A protein surface built from helices poses a mixed chemical problem. Nonpolar side chains lie a turn away from charged ones, so a partner must cover the former without stranding the latter away from water. Here the surface belongs to a TraR/DksA family transcriptional regulator from Bacteroidota, and the partner is a nanobody.

The target sequence is: MKKTTDEIRLKVVAEIEKTEKTITKLEELSKPVTSTDAIGHVSRMNSINNDTVLAIPLNNAKIKLASLNKVMAQIGTDDFGKCLKCHKPIALGRILFRPQSLLCIKCAK

The starting nanobody is: EVQLVESGGGLVQAGGSLRLSCVASGITVSTAALAWYRQPPGNERDWVATIYPRTIVYADSVKGRFTVSRDNAKNTLYLQMNSLEPEDTATYYCWDYKRKIWGQGTLVTVSS

Backbone model:
């Protein structure tokens, strides 16, 4: 029990770190490029296009991070691993494979 | 060469406040994934909070009462504990996820 909880916590921490790096990268690509590091003429147009293209994946990464943070807070409590919709246990394999999961496979359809 | 050293523990009455420090050597606190854990007497270690470069996550039992922060100039992680309760009595440890190292711990005793 404790060893499985430790394994789950390490998996969730690793996924949070990965997701934070993704958010940071997408935010940097979405910002207007400053004229001091670029010649200024092409970089601004690319930055505007990137803001439009990157908004969906950035938002999805932030939602994933919010789910992971909720999972992290629940590990080791009675609420951990219960589907938010039906309140039944989420299968251990689903938790390990997709640690941001808050719904069981049936409710996630 | 890599080391975490906790301090600031002591005896405090219920309702009181205490700030713990974790001084890091060989770890850059501003970029690390670090955590506070606690071990109540006779029990196993419980997770308290984790801090990442962008995110802080708290256990539900301490949310709203405990605050984690960093002082990058001193390379130090802090745990500010307010509204302390007797069940907060424990040895508090900091933890580095990447290197899997613990500090030596600092004892907090909360009396009724």
């Amino acid at each position: 029990m404790k060893k499985t909880t430790d394994e789950i916590r390490l998996k969730v921490v690793a996924e949070i770190e990965k997701t934070e790096k993704t958010i940071t990268k997408l935010e940097e690509l979405s910002k207007p490029v400053t004229s001091t590091d670029a010649i200024g003429h092409v970089s601004r147009m690319n930055s505007i296009n990137n803001d439009t293209v990157l908004a969906i994946p950035l938002n999805n990464a932030k939602i994933k991070l919010a789910s992971l943070n909720k999972v992290m807070a629940q590990i080791g409590t009675d609420d951990f691993g219960k589907c938010l919709k039906c309140h039944k246990p989420i299968a251990l394999g689903r938790i390990l494979f997709r640690p941001q999961s808050l719904l069981c496979i049936k409710c996630a359809k | 060469e890599v080391q975490l050293v906790e301090s600031g523990g002591g005896l405090v009455q219920a309702g009181g406040s205490l700030r713990l420090s974790c001084v890091a050597s060989g770890i850059t606190v501003s970029t690390a994934a670090l955590a506070w854990y606690r071990q109540p007497p006779g029990n196993e270690r419980d997770w308290v909070a984790t801090i990442y470069p962008r995110t802080i996550v708290y256990a539900d039992s301490v949310k709203g009462r405990f605050t984690v922060s960093r002082d990058n100039a001193k390379n130090t992680l802090y745990l500010q504990m307010n509204s302390l309760e007797p069940e907060d009595t424990a040895t508090y440890y900091c933890w580095d996820y990447k290197r899997k190292i613990w500090g030596q711990g600092t004892l907090v005793t909360v009396s009724s």

Every structure and binding effect described here is computed, and none has been measured. Residues are numbered sequentially along each chain, without an antibody numbering scheme. All swaps are in the binder, and each variant is compared with the parent sequence, the best design up to that point. The first parent has no reliably modeled position on the target.

The first variant carries T55→A in CDR2, and modeling suggests that it loosens binding. Alanine removes a hydroxyl and a methyl group, but neither design docks convincingly, so no particular contact explains the decline.

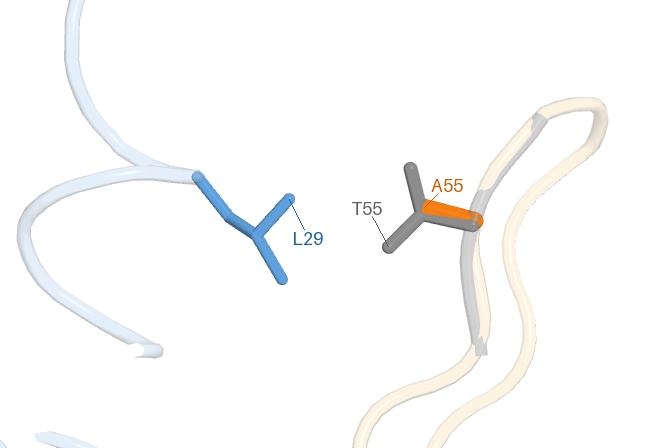
T55→A near target L29, with the old binder laid onto the new pose; close-ups show old side chains in gray, new ones in orange and target residues in blue. Only one of the repeated predictions is pictured each time, with dashes for its possible hydrogen bonds; the discussion ignores those that don't recur across predictions.

Under Y97→L in CDR3, predicted binding is impaired. An aromatic ring gives way to a branched aliphatic group. The placement is again uncertain before and after, and the starting sequence remains the parent.

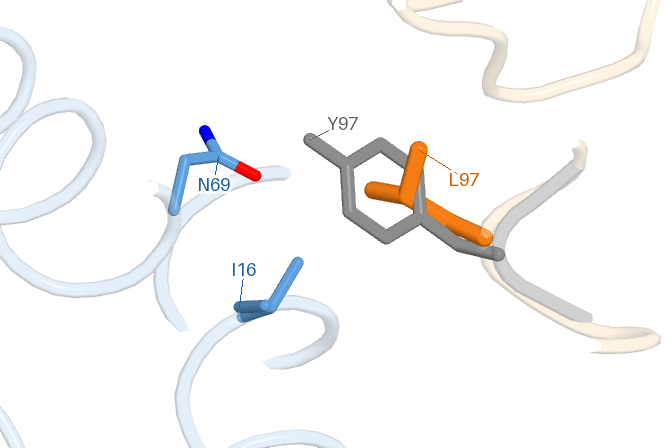
Y97→L near target I16 and N69, with the old binder laid onto the new pose.

When T55→S, Y58→L and Y97→F are applied together, contact with the target should strengthen greatly. A defined complex now appears. Binder S55 hydrogen-bonds to target E20 and N69, with a backbone hydrogen bond to E20 as well. Binder F97 rests against target R9, L10 and V13, while L58 only grazes target A73. A small hydroxyl suits the polar pair and a phenyl ring suits the largely nonpolar patch, although this variant cannot divide the credit. It becomes the parent sequence.

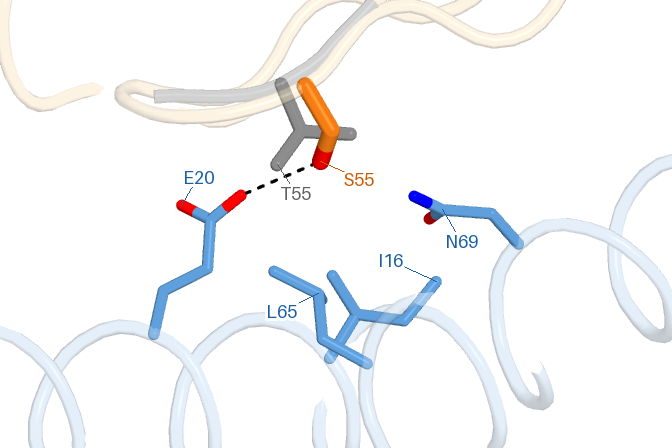
T55→S with target I16, E20, L65 and N69.

If this parent is given T50→M, P53→N and S55→L in CDR2, it will likely bind far worse. The model no longer settles on a complex. Binder T50 and P53 only brush target M72 and E20, respectively, whereas leucine cannot make the side-chain hydrogen bonds of S55. That is a plausible cost, though any of the swaps could contribute.

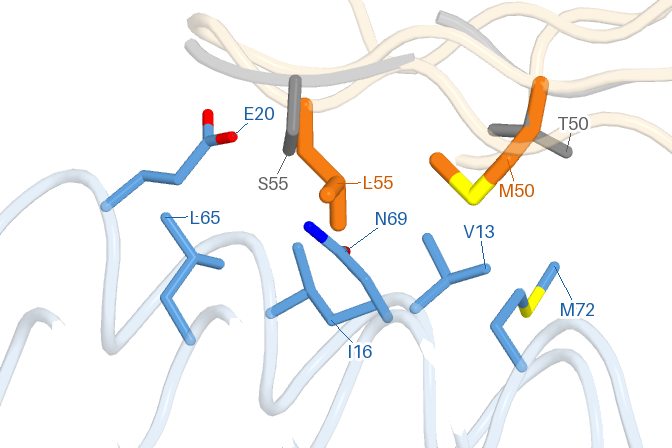
S55→L and T50→M on the parent's pose, with target V13, I16, E20, L65, N69 and M72.

The calculations suggest that T50→V, V57→L and L58→V together loosen binding sharply. In the parent, binder V57 fits against target N69, M72 and A73, with positions 50 and 58 at the fringe. The variant has no dependable placement. Leucine may be too long for the space that valine fills, but its effect is not isolated.

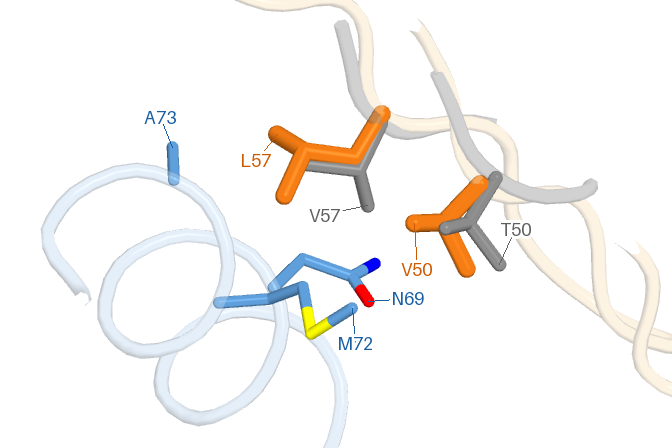
V57→L and T50→V on the parent's pose, with target N69, M72 and A73.

Predicted binding under Y52→D alone is severely impaired. The parent's CDR2 tyrosine lies across target V13, I16 and E20, and without it the docking becomes uncertain. Aspartate probably fails in two ways: it leaves nonpolar surface uncovered, and it brings negative charge toward target E17 and E20.

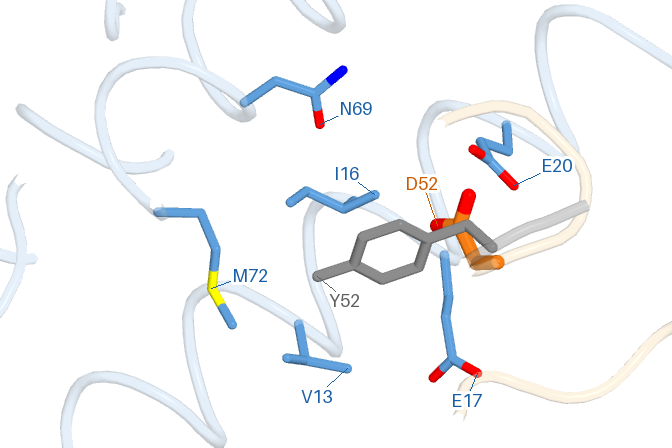
Y52→D on the parent's pose, with target V13, I16, E17 and E20.

With A33→K in CDR1, Y52→E and F97→M, contact should weaken greatly. Binder A33 sits against target E17, where a lysine might in principle find a charge partner, yet no credible complex forms. The variant also gives up both rings that flank target V13 and again makes position 52 acidic, so the lysine cannot be judged separately.

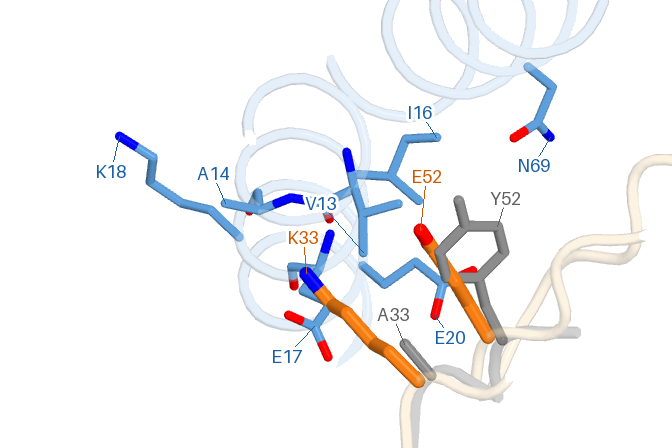
Y52→E and A33→K on the parent's pose, with target V13, I16, E17 and E20.

Given only F97→A, the binder will likely bind much worse. A methyl group cannot span target R9, L10 and V13 as the ring does, and the modeled arrangement dissolves. This patch appears to be an anchor for the whole interface.

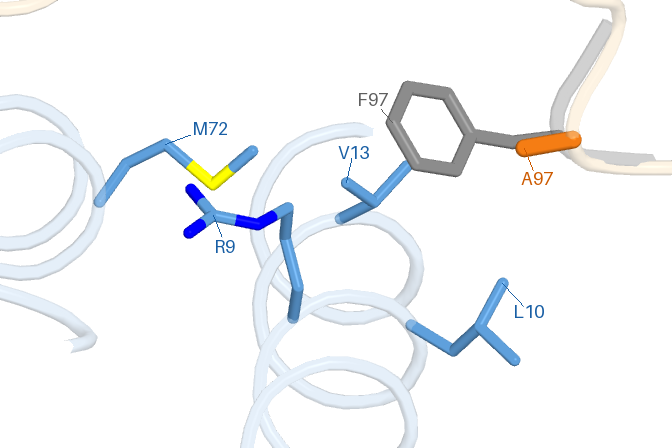
F97→A on the parent's pose, with target R9, L10, V13 and M72.

Modeling suggests that Y52→F, S55→Y and V57→G together loosen binding greatly. No trustworthy pose remains. Position 52 keeps its ring, but a bulky phenol replaces the serine at target E20 and N69, and glycine removes the side chain that meets target M72 and A73. The individual effects are entangled.

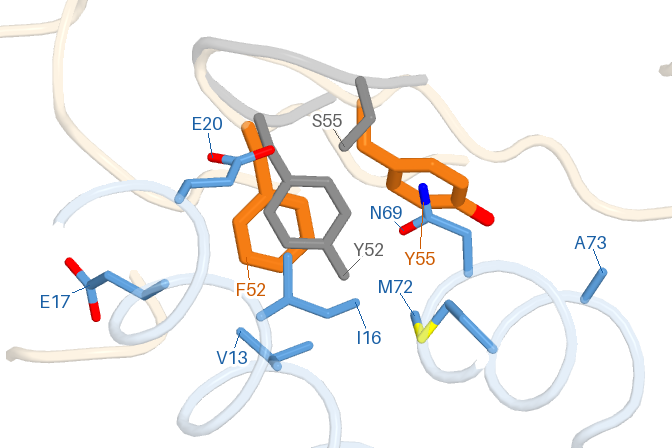
Y52→F and S55→Y with target V13, I16, E17, E20, N69 and M72.

Under T50→V, P53→R and F97→E, predicted binding is heavily impaired. The model cannot place this variant with assurance. Although glutamate could pair with target R9, it is a poor cover for L10 and V13. Losing the ring may be explanation enough, given the alanine result.

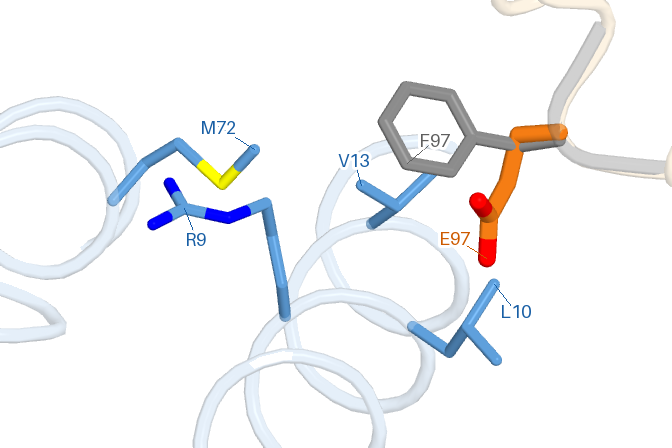
F97→E on the parent's pose, with target R9, L10, V13 and M72.

When P53→N is applied by itself, contact should weaken markedly. The proline's faint touch on target E20 hardly explains why the entire complex becomes uncertain. Proline restricts the backbone, however, and may hold CDR2 in a shape that presents binder residues 52, 54 and 55 to the target.

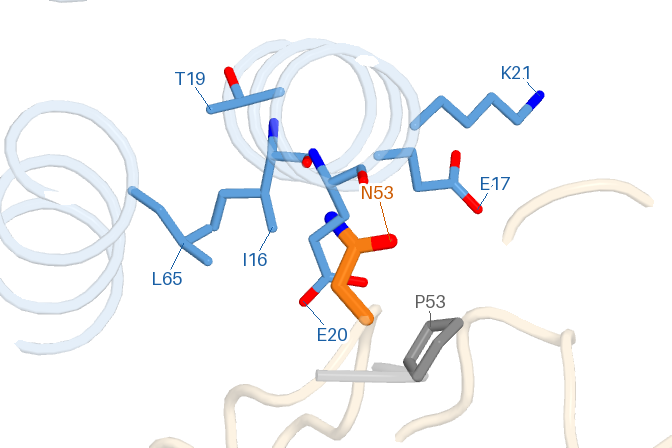
P53→N on the parent's pose, with target I16, E17, E20 and K21.

If given R54→D, the binder will likely bind far worse. In the parent, this CDR2 arginine lies along target E20 and I23, makes a backbone hydrogen bond with E20, and reaches E27 in a salt bridge. No defined complex survives the swap. Aspartate is too short for that reach and presumably turns attraction into repulsion.

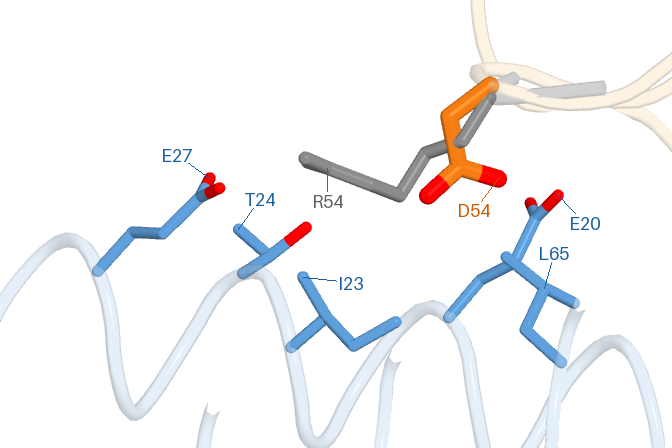
R54→D on the parent's pose, with target E20, I23, T24 and E27.

The modeled complex suggests that F97→Y, restoring the original residue, loosens binding greatly. The tyrosine still meets target R9 and V13 but loses L10. Since the only addition is a hydroxyl, the patch seems to prefer an entirely nonpolar ring. This supports a real share for Y97→F in the earlier gain.

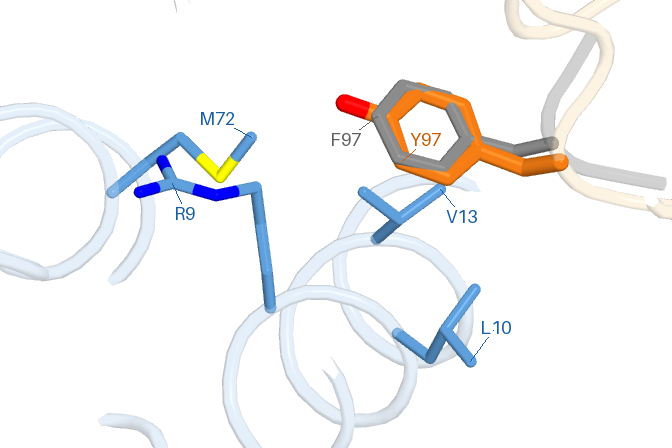
F97→Y with target R9, L10, V13 and M72.

Predicted binding under Y52→F, R54→S and S55→V is strongly impaired. The variant has no well-defined docking. Serine cannot form the salt bridge to target E27, and valine has no hydroxyl for E20 and N69. Those losses are plausible causes, while the effect at position 52 cannot be read from this combination.

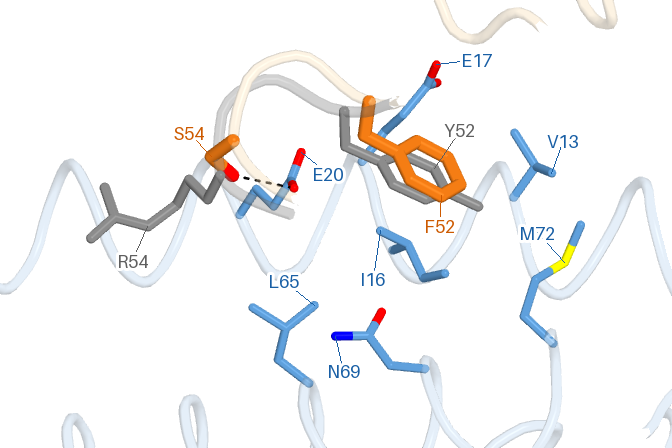
Y52→F and R54→S with target V13, I16, E17, E20, L65 and N69.

When P53→L is applied, contact should weaken greatly. Again a residue that scarcely meets target E20 is replaced, and the placement becomes unreliable. Polar asparagine and nonpolar leucine fare alike, which points to proline's backbone geometry as the likely requirement.

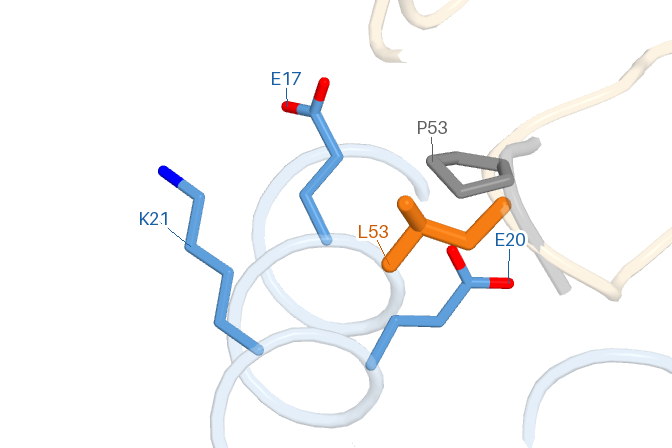
P53→L on the parent's pose, with target E17, E20 and K21.

Given Y52→F alone, the binder will likely bind far better. The ring keeps its contacts with target V13, I16 and E20 and adds E17, while binder T50 settles more fully against target M72. Removing the hydroxyl may let the ring seat closer without burying a polar group. The earlier losses in variants containing Y52→F therefore probably arise from the accompanying swaps. This variant becomes the parent sequence.

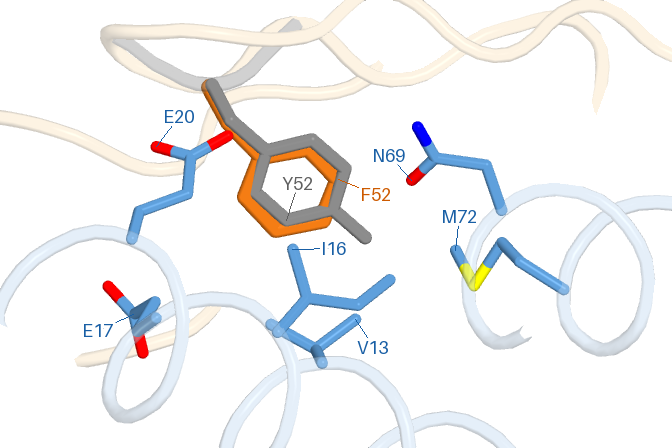
Y52→F with target V13, I16, E17, E20, N69 and M72.

The best design overall thus carries Y52→F, T55→S, Y58→L and Y97→F. It is predicted to bind far better than the start, with moderate confidence in the modeled interface.

Its sequence is: EVQLVESGGGLVQAGGSLRLSCVASGITVSTAALAWYRQPPGNERDWVATIFPRSIVLADSVKGRFTVSRDNAKNTLYLQMNSLEPEDTATYYCWDFKRKIWGQGTLVTVSS

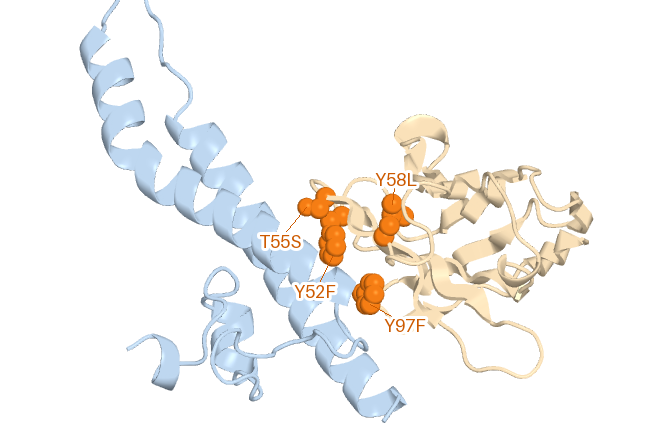
The final complex, with the target pale blue, the binder pale orange and side chains that differ from the start as orange spheres.

For this target, the predictions favor phenylalanine at binder positions 52 and 97, covering the helical strip from target R9 to E20. They favor a long cation at 54 that reaches target E27, and proline at 53, probably to shape the loop. On less direct evidence, they favor a small hydroxyl at 55 for target E20 and N69, and a compact nonpolar residue at 57 against N69, M72 and A73. Binder A33, T50 and framework E44 and W47 complete the interface, though none is tested alone. The changes to avoid are acidic residues at 52 or 54, a hydroxyl on either phenyl ring, loss of either ring, replacement of the proline and, probably, added bulk at 55.